# Design review: a minibinder against a Pseudomonas type III secretion protein

The starting design is an 87-residue minibinder that lays its first helix and fifth strand against a type III secretion protein from Pseudomonas. All structures and binding outcomes here are computed predictions, not measurements.

Target sequence: MSREDDILQAFAMKLGLPGLKFDASRVCQLTVEGLKLALYDNRTRRSVTILCELADSSMSSGEVEDWQKFLFESQFQFLHKDTPVVGFNSASGEMVAMNHIADDELSLSRLCAKLNELIEWVLEGAHQFSMRSRAAFIGLTSPTYQPANSLRRGHHA

Starting binder sequence: MLTKEEERRLYLYRFVLRNIFNILLSDDDDDDVANVDGGGVVRIPPPFLKRDPDGNETRVGTVVVVIDDDGKISVYSFTFRIEIWNR

Predicted starting complex, target first:
């Protein structure tokens, strides 16, 4: 059982999700209020790679193009900052934001901090895109009082 | 257009979500405390987590957010869901 397995096990137990573990491909997938997250035990980089999908199923094809352009522009605007890397998964057609946590920096607290930072970055980007485009905020989990147009698997209150 | 109350709830929901793993993994903390722009103090008690003895792939819980704005107390409740995603 690797150190990465031990840390993920501690994370899973604290969340109350004992089935949260790396699969045969060393990938662990979960959702948080509909945000699709993944952890990859990246032995090539000697790191754990954390990922968040940036897709929004409620966007038109034109909105998706604008969203992708916005994401690429943000990468250049913050070139000197430690921001998530954005990539395109051609197999799924989804944009993905990712960060790497080096093995020598990996701990339960560091994993939690980096996951929160990734979520914050994704949510802030979606909010800024929504304000810029005047489109309804539709790219992420629906909160209790959001318009219902983009609901996926969130709760209604 | 969102009302002022809807905007505040959305802001607080996003605040909870961006801190969710710190909130959920805090052992024995009484409350998490943060300041919110606009002068309020945000206090988040330990969340109420449902035990799911028959389901190991979904966690549902409630986060309560208490705002003290110069003695005016507001209380917000957010239900959240974390799921293991398998194909």
């Amino acid at each position: 059982m690797s150190r990465e397995d031990d840390i993920l096990q501690a994370f899973a137990m604290k969340l109350g999700l004992p089935g949260l573990k790396f699969d045969a491909s060393r990938v662990c997938q979960l959702t948080v209020e509909g945000l699709k997250l993944a952890l990859y035990d990246n032995r090539t980089r000697r790191s754990v790679t954390i990922l968040c999908e940036l897709a929004d199923s409620s966007m038109s094809s034109g909105e998706v193009e604008d969203w992708q352009k916005f994401l690429f522009e943000s990468q250049f605007q913050f070139l000197h900052k430690d921001t998530p890397v954005v990539g395109f998964n051609s197999a799924s057609g989804e944009m993905v934001a990712m960060n790497h946590i080096a093995d020598d920096e990996l701990s339960l607290s560091r994993l939690c901090a980096k996951l929160n930072e990734l979520i914050e970055w994704v949510l802030e980007g979606a909010h800024q895109f929504s304000m810029r485009s005047r489109a309804a905020f539709i790219g992420l989990t629906s909160p209790t009082y959001q318009p219902a147009n983009s609901l996926r698997r969130g709760h209604h209150a | 257009m969102l009302t002022k109350e809807e905007e505040r709830r959305l802001y607080l929901y996003r605040f909870v979500l961006r801190n969710i793993f710190n909130i959920l993994l805090s052992d024995d903390d009484d409350d998490d405390v943060a300041n919110v722009d606009g002068g309020g103090v945000v206090r988040i008690p330990p969340p109420f987590l449902k035990r799911d003895p028959d389901g190991n792939e979904t966690r549902v819980g409630t986060v309560v957010v208490v705002i003290d704005d110069d003695g005016k107390i507001s209380v917000y409740s957010f239900t959240f869901r974390i799921e293991i995603w398998n194909r």

On the helix, binder Phe21 reaches into a hydrophobic pocket whose lining includes target Phe11, Leu15, Val32, Leu37, Leu115 and Ile119. Binder Leu24 and Leu25 lie at its rim, and binder Tyr13 hydrogen-bonds to target Glu33. Along the strand and just beyond it, binder Arg81, Glu83 and Trp85 pair backbone to backbone with target Glu33, Thr31 and Gln29.

Substitutions always refer to the binder. Each candidate is built on and compared with the baseline, the best design up to that point.

## The pocket beneath the helix

The predicted effect of F21L, L25Q and F80V on binding is detrimental. The smaller Leu21 loses target Leu15, Val32, Leu37 and Ile119, polar Gln25 gives up target Phe11 and Leu108, and the binder shifts. Val80 still meets target Glu33, so reduced hydrophobic contact along the helix is the likelier cause.

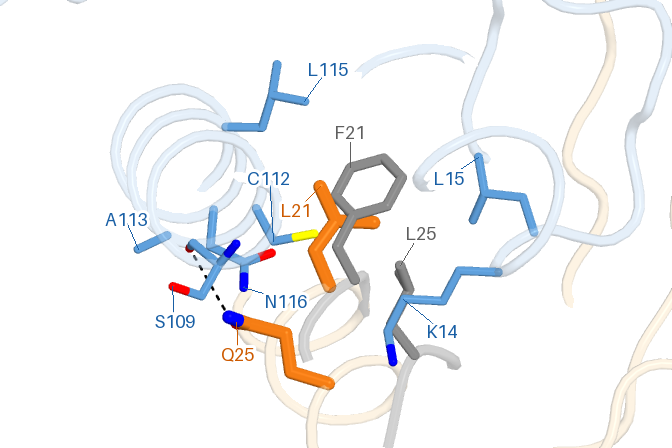
F21L and L25Q near target Lys14, Leu15, Cys112 and Asn116, with old side chains gray, new ones orange and target residues blue. Each close-up shows one of several predicted models, with close polar atoms joined by dashes; the description keeps to bonds found in a majority of the models.

For the candidate with R14H and F21I, the modelled strength of binding shrinks. His14 gains contact with target Thr141 and a hydrogen bond to the backbone of target Leu140. Ile21, however, retains only target Phe11, Cys112 and Asn116, suggesting that a short, branched side chain cannot match the ring's reach.

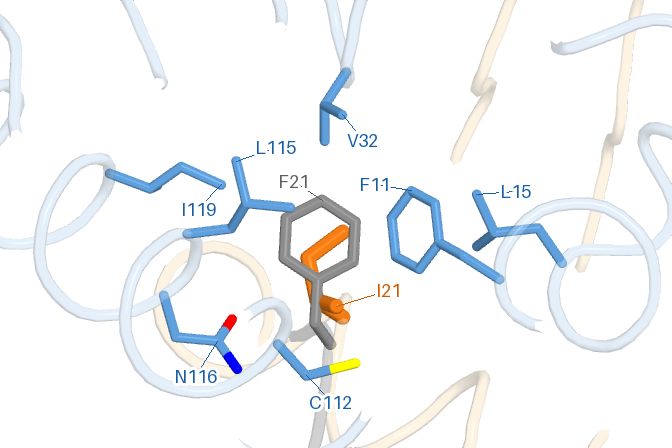
F21I among target Phe11, Leu15, Val32 and Ile119.

## The paired strand and its neighbors

All told, the R18E, E57R and F80R candidate is predicted to bind far more weakly. It has no reliable placement, leaving only the old contacts as clues. Glu18 would put a negative charge beside target Glu120, and Arg80 removes an aromatic face from target Glu33. Binder Glu57 only grazes target Leu17 in the baseline.

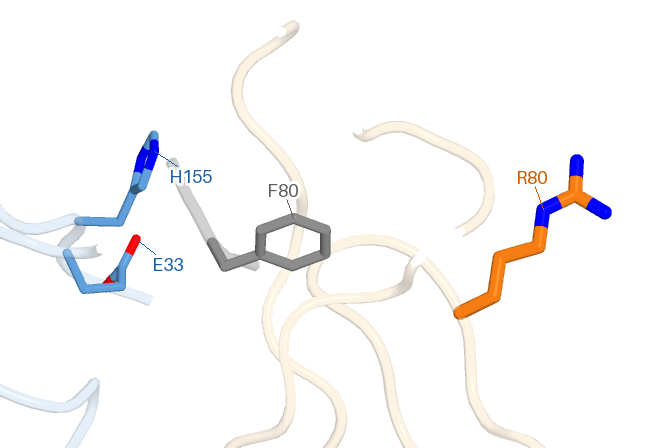
F80R overlaid on the baseline pose, near target Glu33 and His155.

Compared with the baseline, R18A with R81P produces much looser predicted binding, with no dependable pose. Proline lacks the amide hydrogen used in strand pairing and may disrupt the backbone link to target Glu33. Alanine also removes most of the side chain that rests on target Glu120.

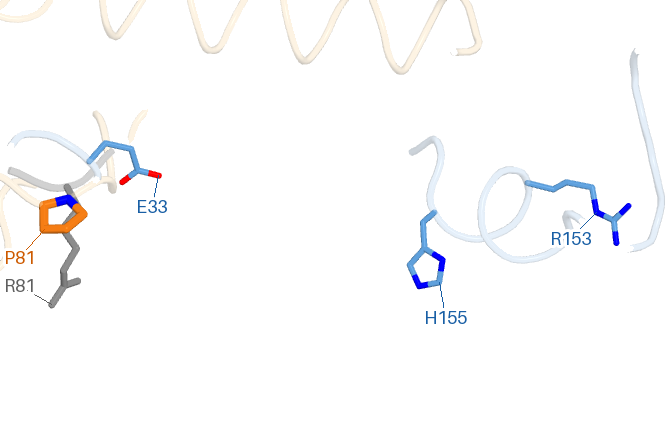
R81P near target Glu33, Arg153 and His155.

If F21L and R81N are applied, binding is expected to go down. Asn81 preserves the backbone hydrogen bonds to target Glu33, while Leu21 again reaches only part of the pocket, making it the more plausible source of the loss.

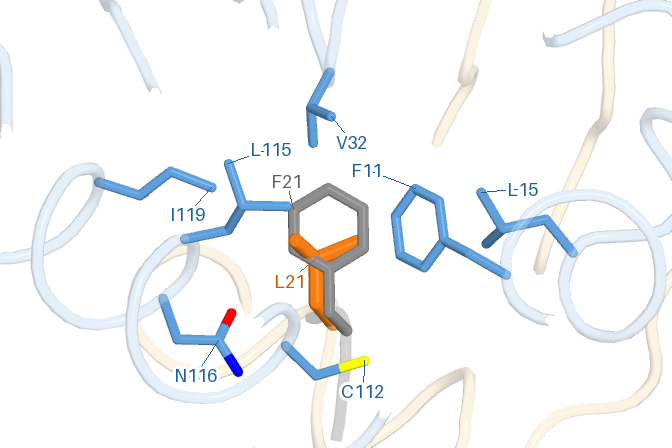
F21L among target Phe11, Val32, Leu115 and Asn116.

The computed effect of R59K and R81Q is unfavorable. Lys59 still touches target Leu17, Gln81 stays paired with target Glu33, and binder Arg14 gains a salt bridge to target Glu124. These contacts do not explain the decline.

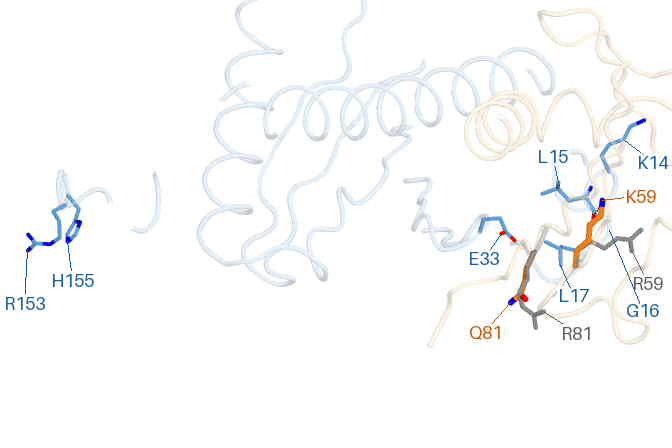
R81Q and R59K with target Leu17, Glu33, Arg153 and His155.

## The helix face and pocket rim

With Y13L, R14F and F21L, predicted binding strength shrinks sharply, and the pose is uncertain. Leu13 cannot reproduce tyrosine's hydrogen bond to target Glu33, which may compound poorer pocket filling by Leu21. Phe14 replaces an arginine that only brushes target Leu123 and His127.

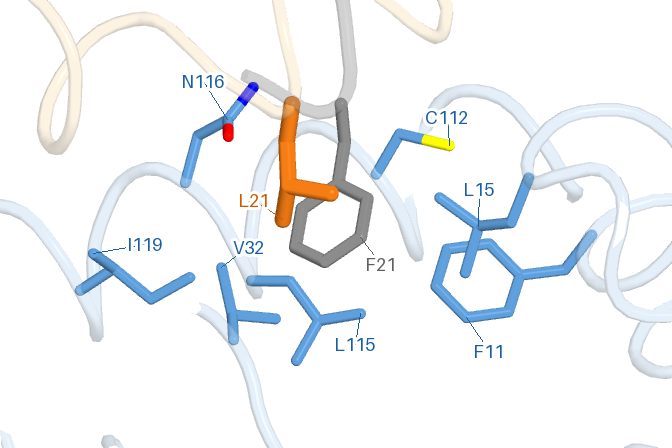
F21L with target Phe11, Leu15, Cys112 and Ile119.

Overall, the F21N and L24V candidate binds far more weakly in the model, which cannot place it reliably. Asparagine would bring a polar amide into the nonpolar pocket, probably at a cost, and valine shortens the side chain lying against target Leu15.

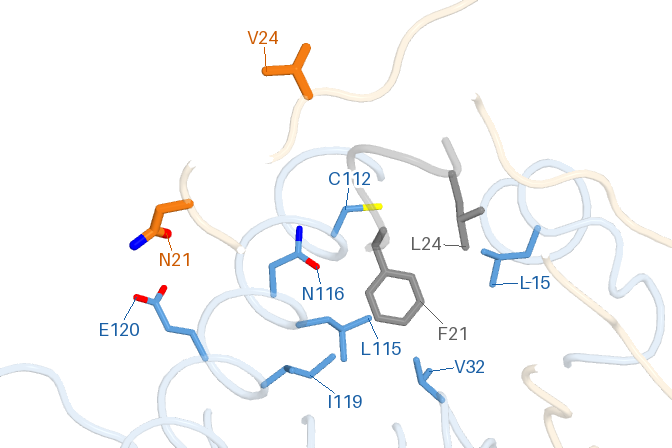
F21N and L24V overlaid on the baseline pose, near target Leu15, Val32 and Asn116.

Against the baseline, R18Q, N22E and L25A produce tighter predicted binding. Gln18 keeps the contact with target Glu120. Where Asn22 only skims the surface, the longer Glu22 rests on target Cys112 and Ala113 and hydrogen-bonds to target Asn116. Ala25 surrenders most of leucine's contacts, yet binder Phe21 now also reaches target Leu30. The helix may seat better, though no substitution can be credited alone. All three carry forward.

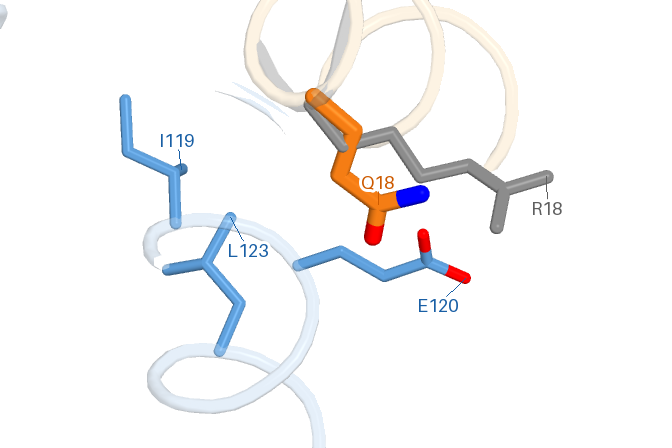
R18Q beside target Ile119, Glu120 and Leu123.

If F21L, L24K and E83Q are applied to this new baseline, binding is expected to fall steeply. No trustworthy pose emerges. Removing the ring from the pocket while placing a charge against target Leu15 plausibly does the damage, since Gln83 could in principle keep the backbone bond to target Thr31.

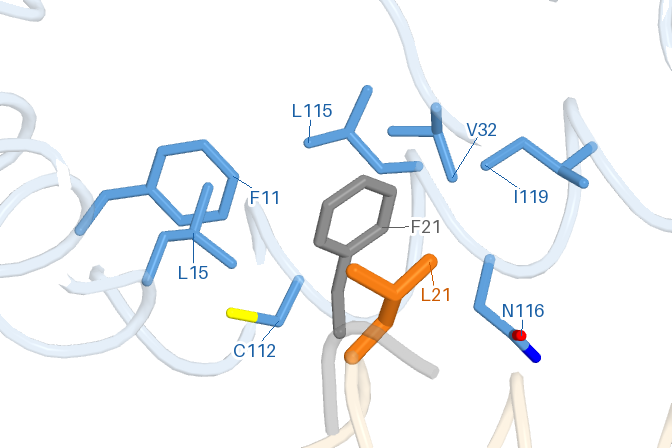
F21L among target Leu15, Val32, Leu115 and Ile119.

## Around target Thr31 and Glu33

The predicted effect of F80R and E83W is strongly detrimental, and the binder's position is unresolved. The ring against target Glu33 is removed, and a bulky indole replaces the glutamate opposite target Thr31. Both candidates containing F80R fare very poorly, but neither isolates it.

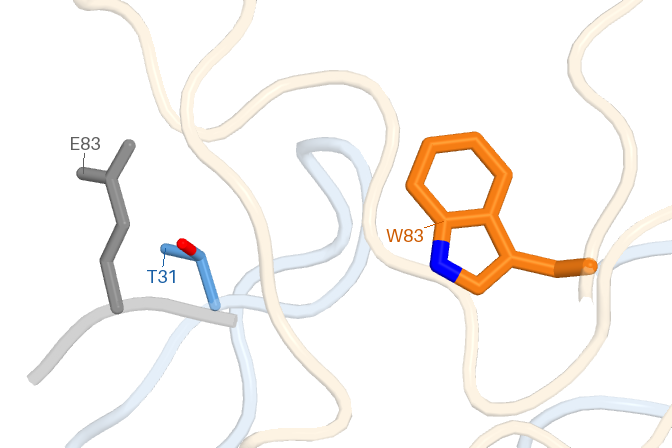
E83W overlaid on the baseline pose, beside target Thr31.

For the Y13F, A25E and E57D candidate, computed binding strength shrinks. Lacking the hydroxyl, Phe13 loses the hydrogen bond to target Glu33, and the shorter Asp57 loses one that the baseline makes to the backbone of target Gly19. Glu25 touches target Lys14, but the pose moves and binder Glu22 leaves target Cys112 and Ala113. Any of these changes could contribute.

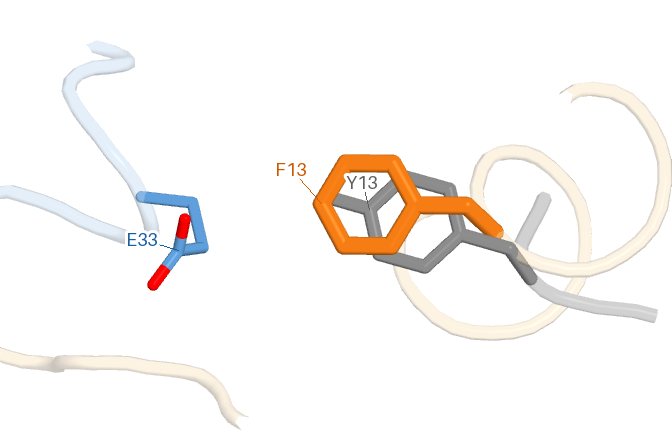
Y13F beside target Glu33.

Taken together, A25G and E83R give a candidate predicted to bind more weakly. Arg83 retains the backbone bond to target Thr31, but Gly25 loses a light touch on target Cys112, and binder Glu22 again comes away from target Cys112 and Ala113. Glycine's flexibility may loosen this end of the helix.

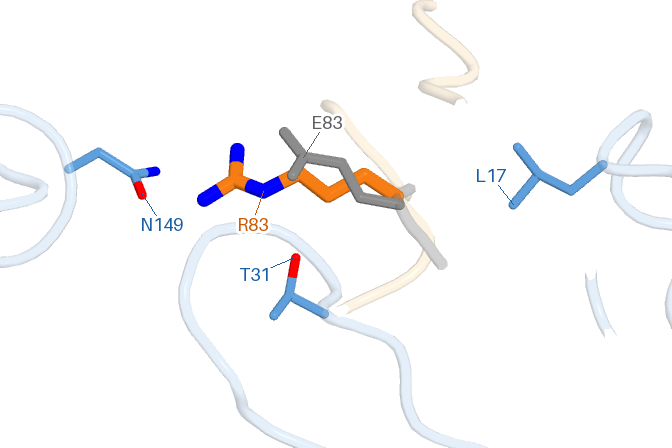
E83R near target Leu17, Thr31 and Asn149.

## The target loop around Leu17

Relative to the baseline, K50R and E57V produce much tighter modelled binding. Neither lysine nor arginine at binder position 50 makes a lasting target contact. Val57 gives up the hydrogen bond to target Gly19 and only grazes target Leu17. Next door, however, binder Thr58 now hydrogen-bonds to the backbone of target Leu15 and lies against target Leu15 and Leu17, while binder Arg59 leaves the latter. Valine favors strand conformations and may help settle this strand against the largely nonpolar loop, although the two substitutions are not tested separately. Both carry forward.

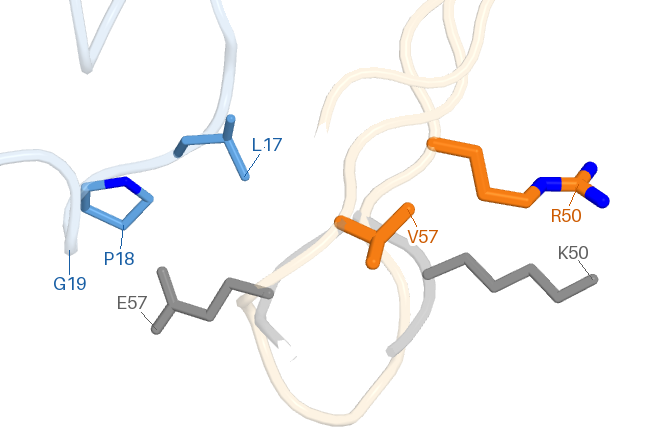
E57V and K50R with target Leu17, Pro18 and Gly19.

If Y13H, R51N and I82Q are introduced, binding is expected to drop greatly, and no pose is well supported. In the baseline, binder Ile82 nestles among target Leu15, Leu17 and Val32, a hydrophobic setting that probably suits glutamine poorly. The shorter His13 and Asn51 may also miss target Glu33 and Gly16, respectively.

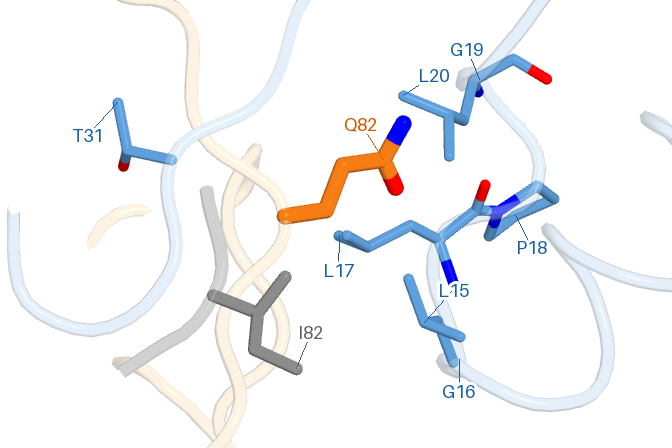
I82Q overlaid on the baseline pose, near target Leu15, Leu17, Leu20 and Thr31.

## The target helix around Asn116

The modelled effect of Q18K and I20Y is severely detrimental. Lys18 still meets target Glu120, and Tyr20, replacing a lightly engaged isoleucine, hydrogen-bonds through its backbone to target Asn116. Despite a new salt bridge from binder Arg87 to target Glu53, binder Leu17, Phe21 and Thr58 lose packing against target Glu33, Leu30 and Leu15, respectively. The larger tyrosine may disturb the surrounding fit.

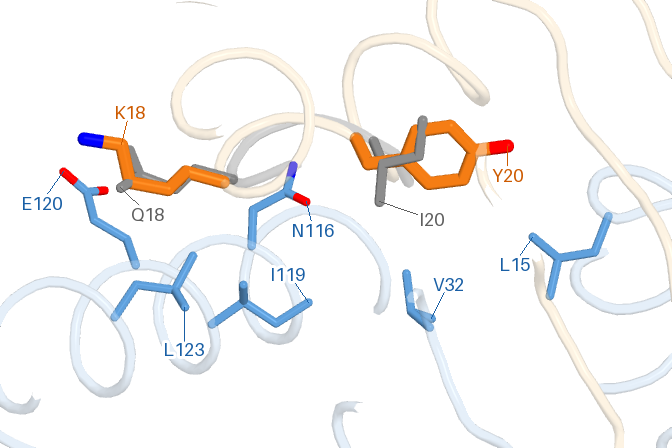
Q18K and I20Y near target Val32, Asn116 and Glu120.

For the Q18R and E22D candidate, predicted binding strength shrinks greatly. Arg18 keeps contact with target Glu120. Asp22 hydrogen-bonds to target Asn116 but, one methylene shorter than glutamate, no longer rests on target Cys112 and Ala113. The binder shifts and its Thr58 loses hold of target Leu15, suggesting that changes on the helix can travel across the interface.

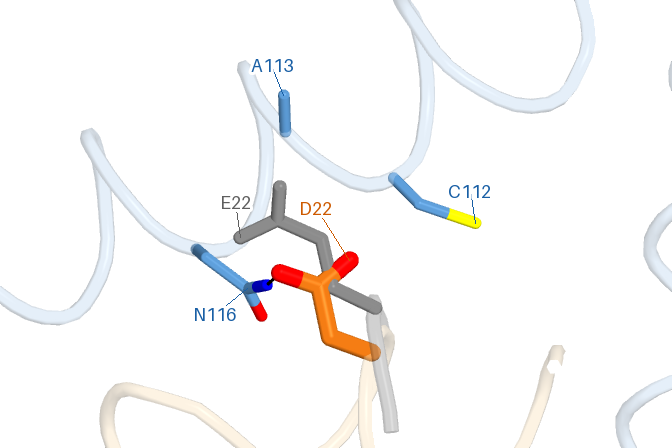
E22D beside target Cys112, Ala113 and Asn116.

## The whole interface

The best design overall carries R18Q, N22E, L25A, K50R and E57V. It has a confidently modelled interface and is predicted to bind far more strongly than the starting design.

Final binder sequence: MLTKEEERRLYLYRFVLQNIFEILASDDDDDDVANVDGGGVVRIPPPFLRRDPDGNVTRVGTVVVVIDDDGKISVYSFTFRIEIWNR

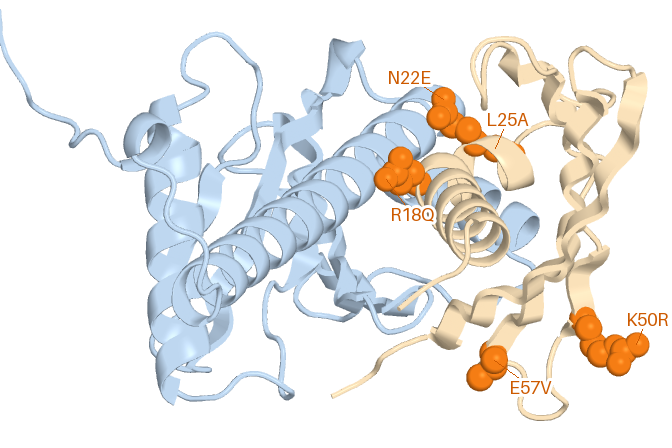
The final complex, with the target pale blue, the binder pale orange and side chains that differ from the start as orange spheres.

The predictions favor a binder that fills the hydrophobic pocket with Phe21, supported by nonpolar Leu24 and Ile82. Every candidate replacing that ring fares worse, though always alongside other substitutions. On the binder helix, they favor Tyr13 with its hydroxyl, and the combination of neutral Gln18, long Glu22 and small Ala25. Elsewhere, the preferred binder keeps Phe80 and backbone pairing at positions 81, 83 and 85, and combines Arg50 and Val57 with Thr58 bonded to the backbone of target Leu15 and Gly16.

The same predictions, all drawn from grouped substitutions, argue against smaller residues at binder position 21, polar ones at 21, 24 or 82, and proline in the paired strand. They also suggest caution with tyrosine at 20, aspartate at 22, glycine at 25 and arginine at 80. A new polar contact at the edge is not enough to improve predicted binding when packing at the center is lost.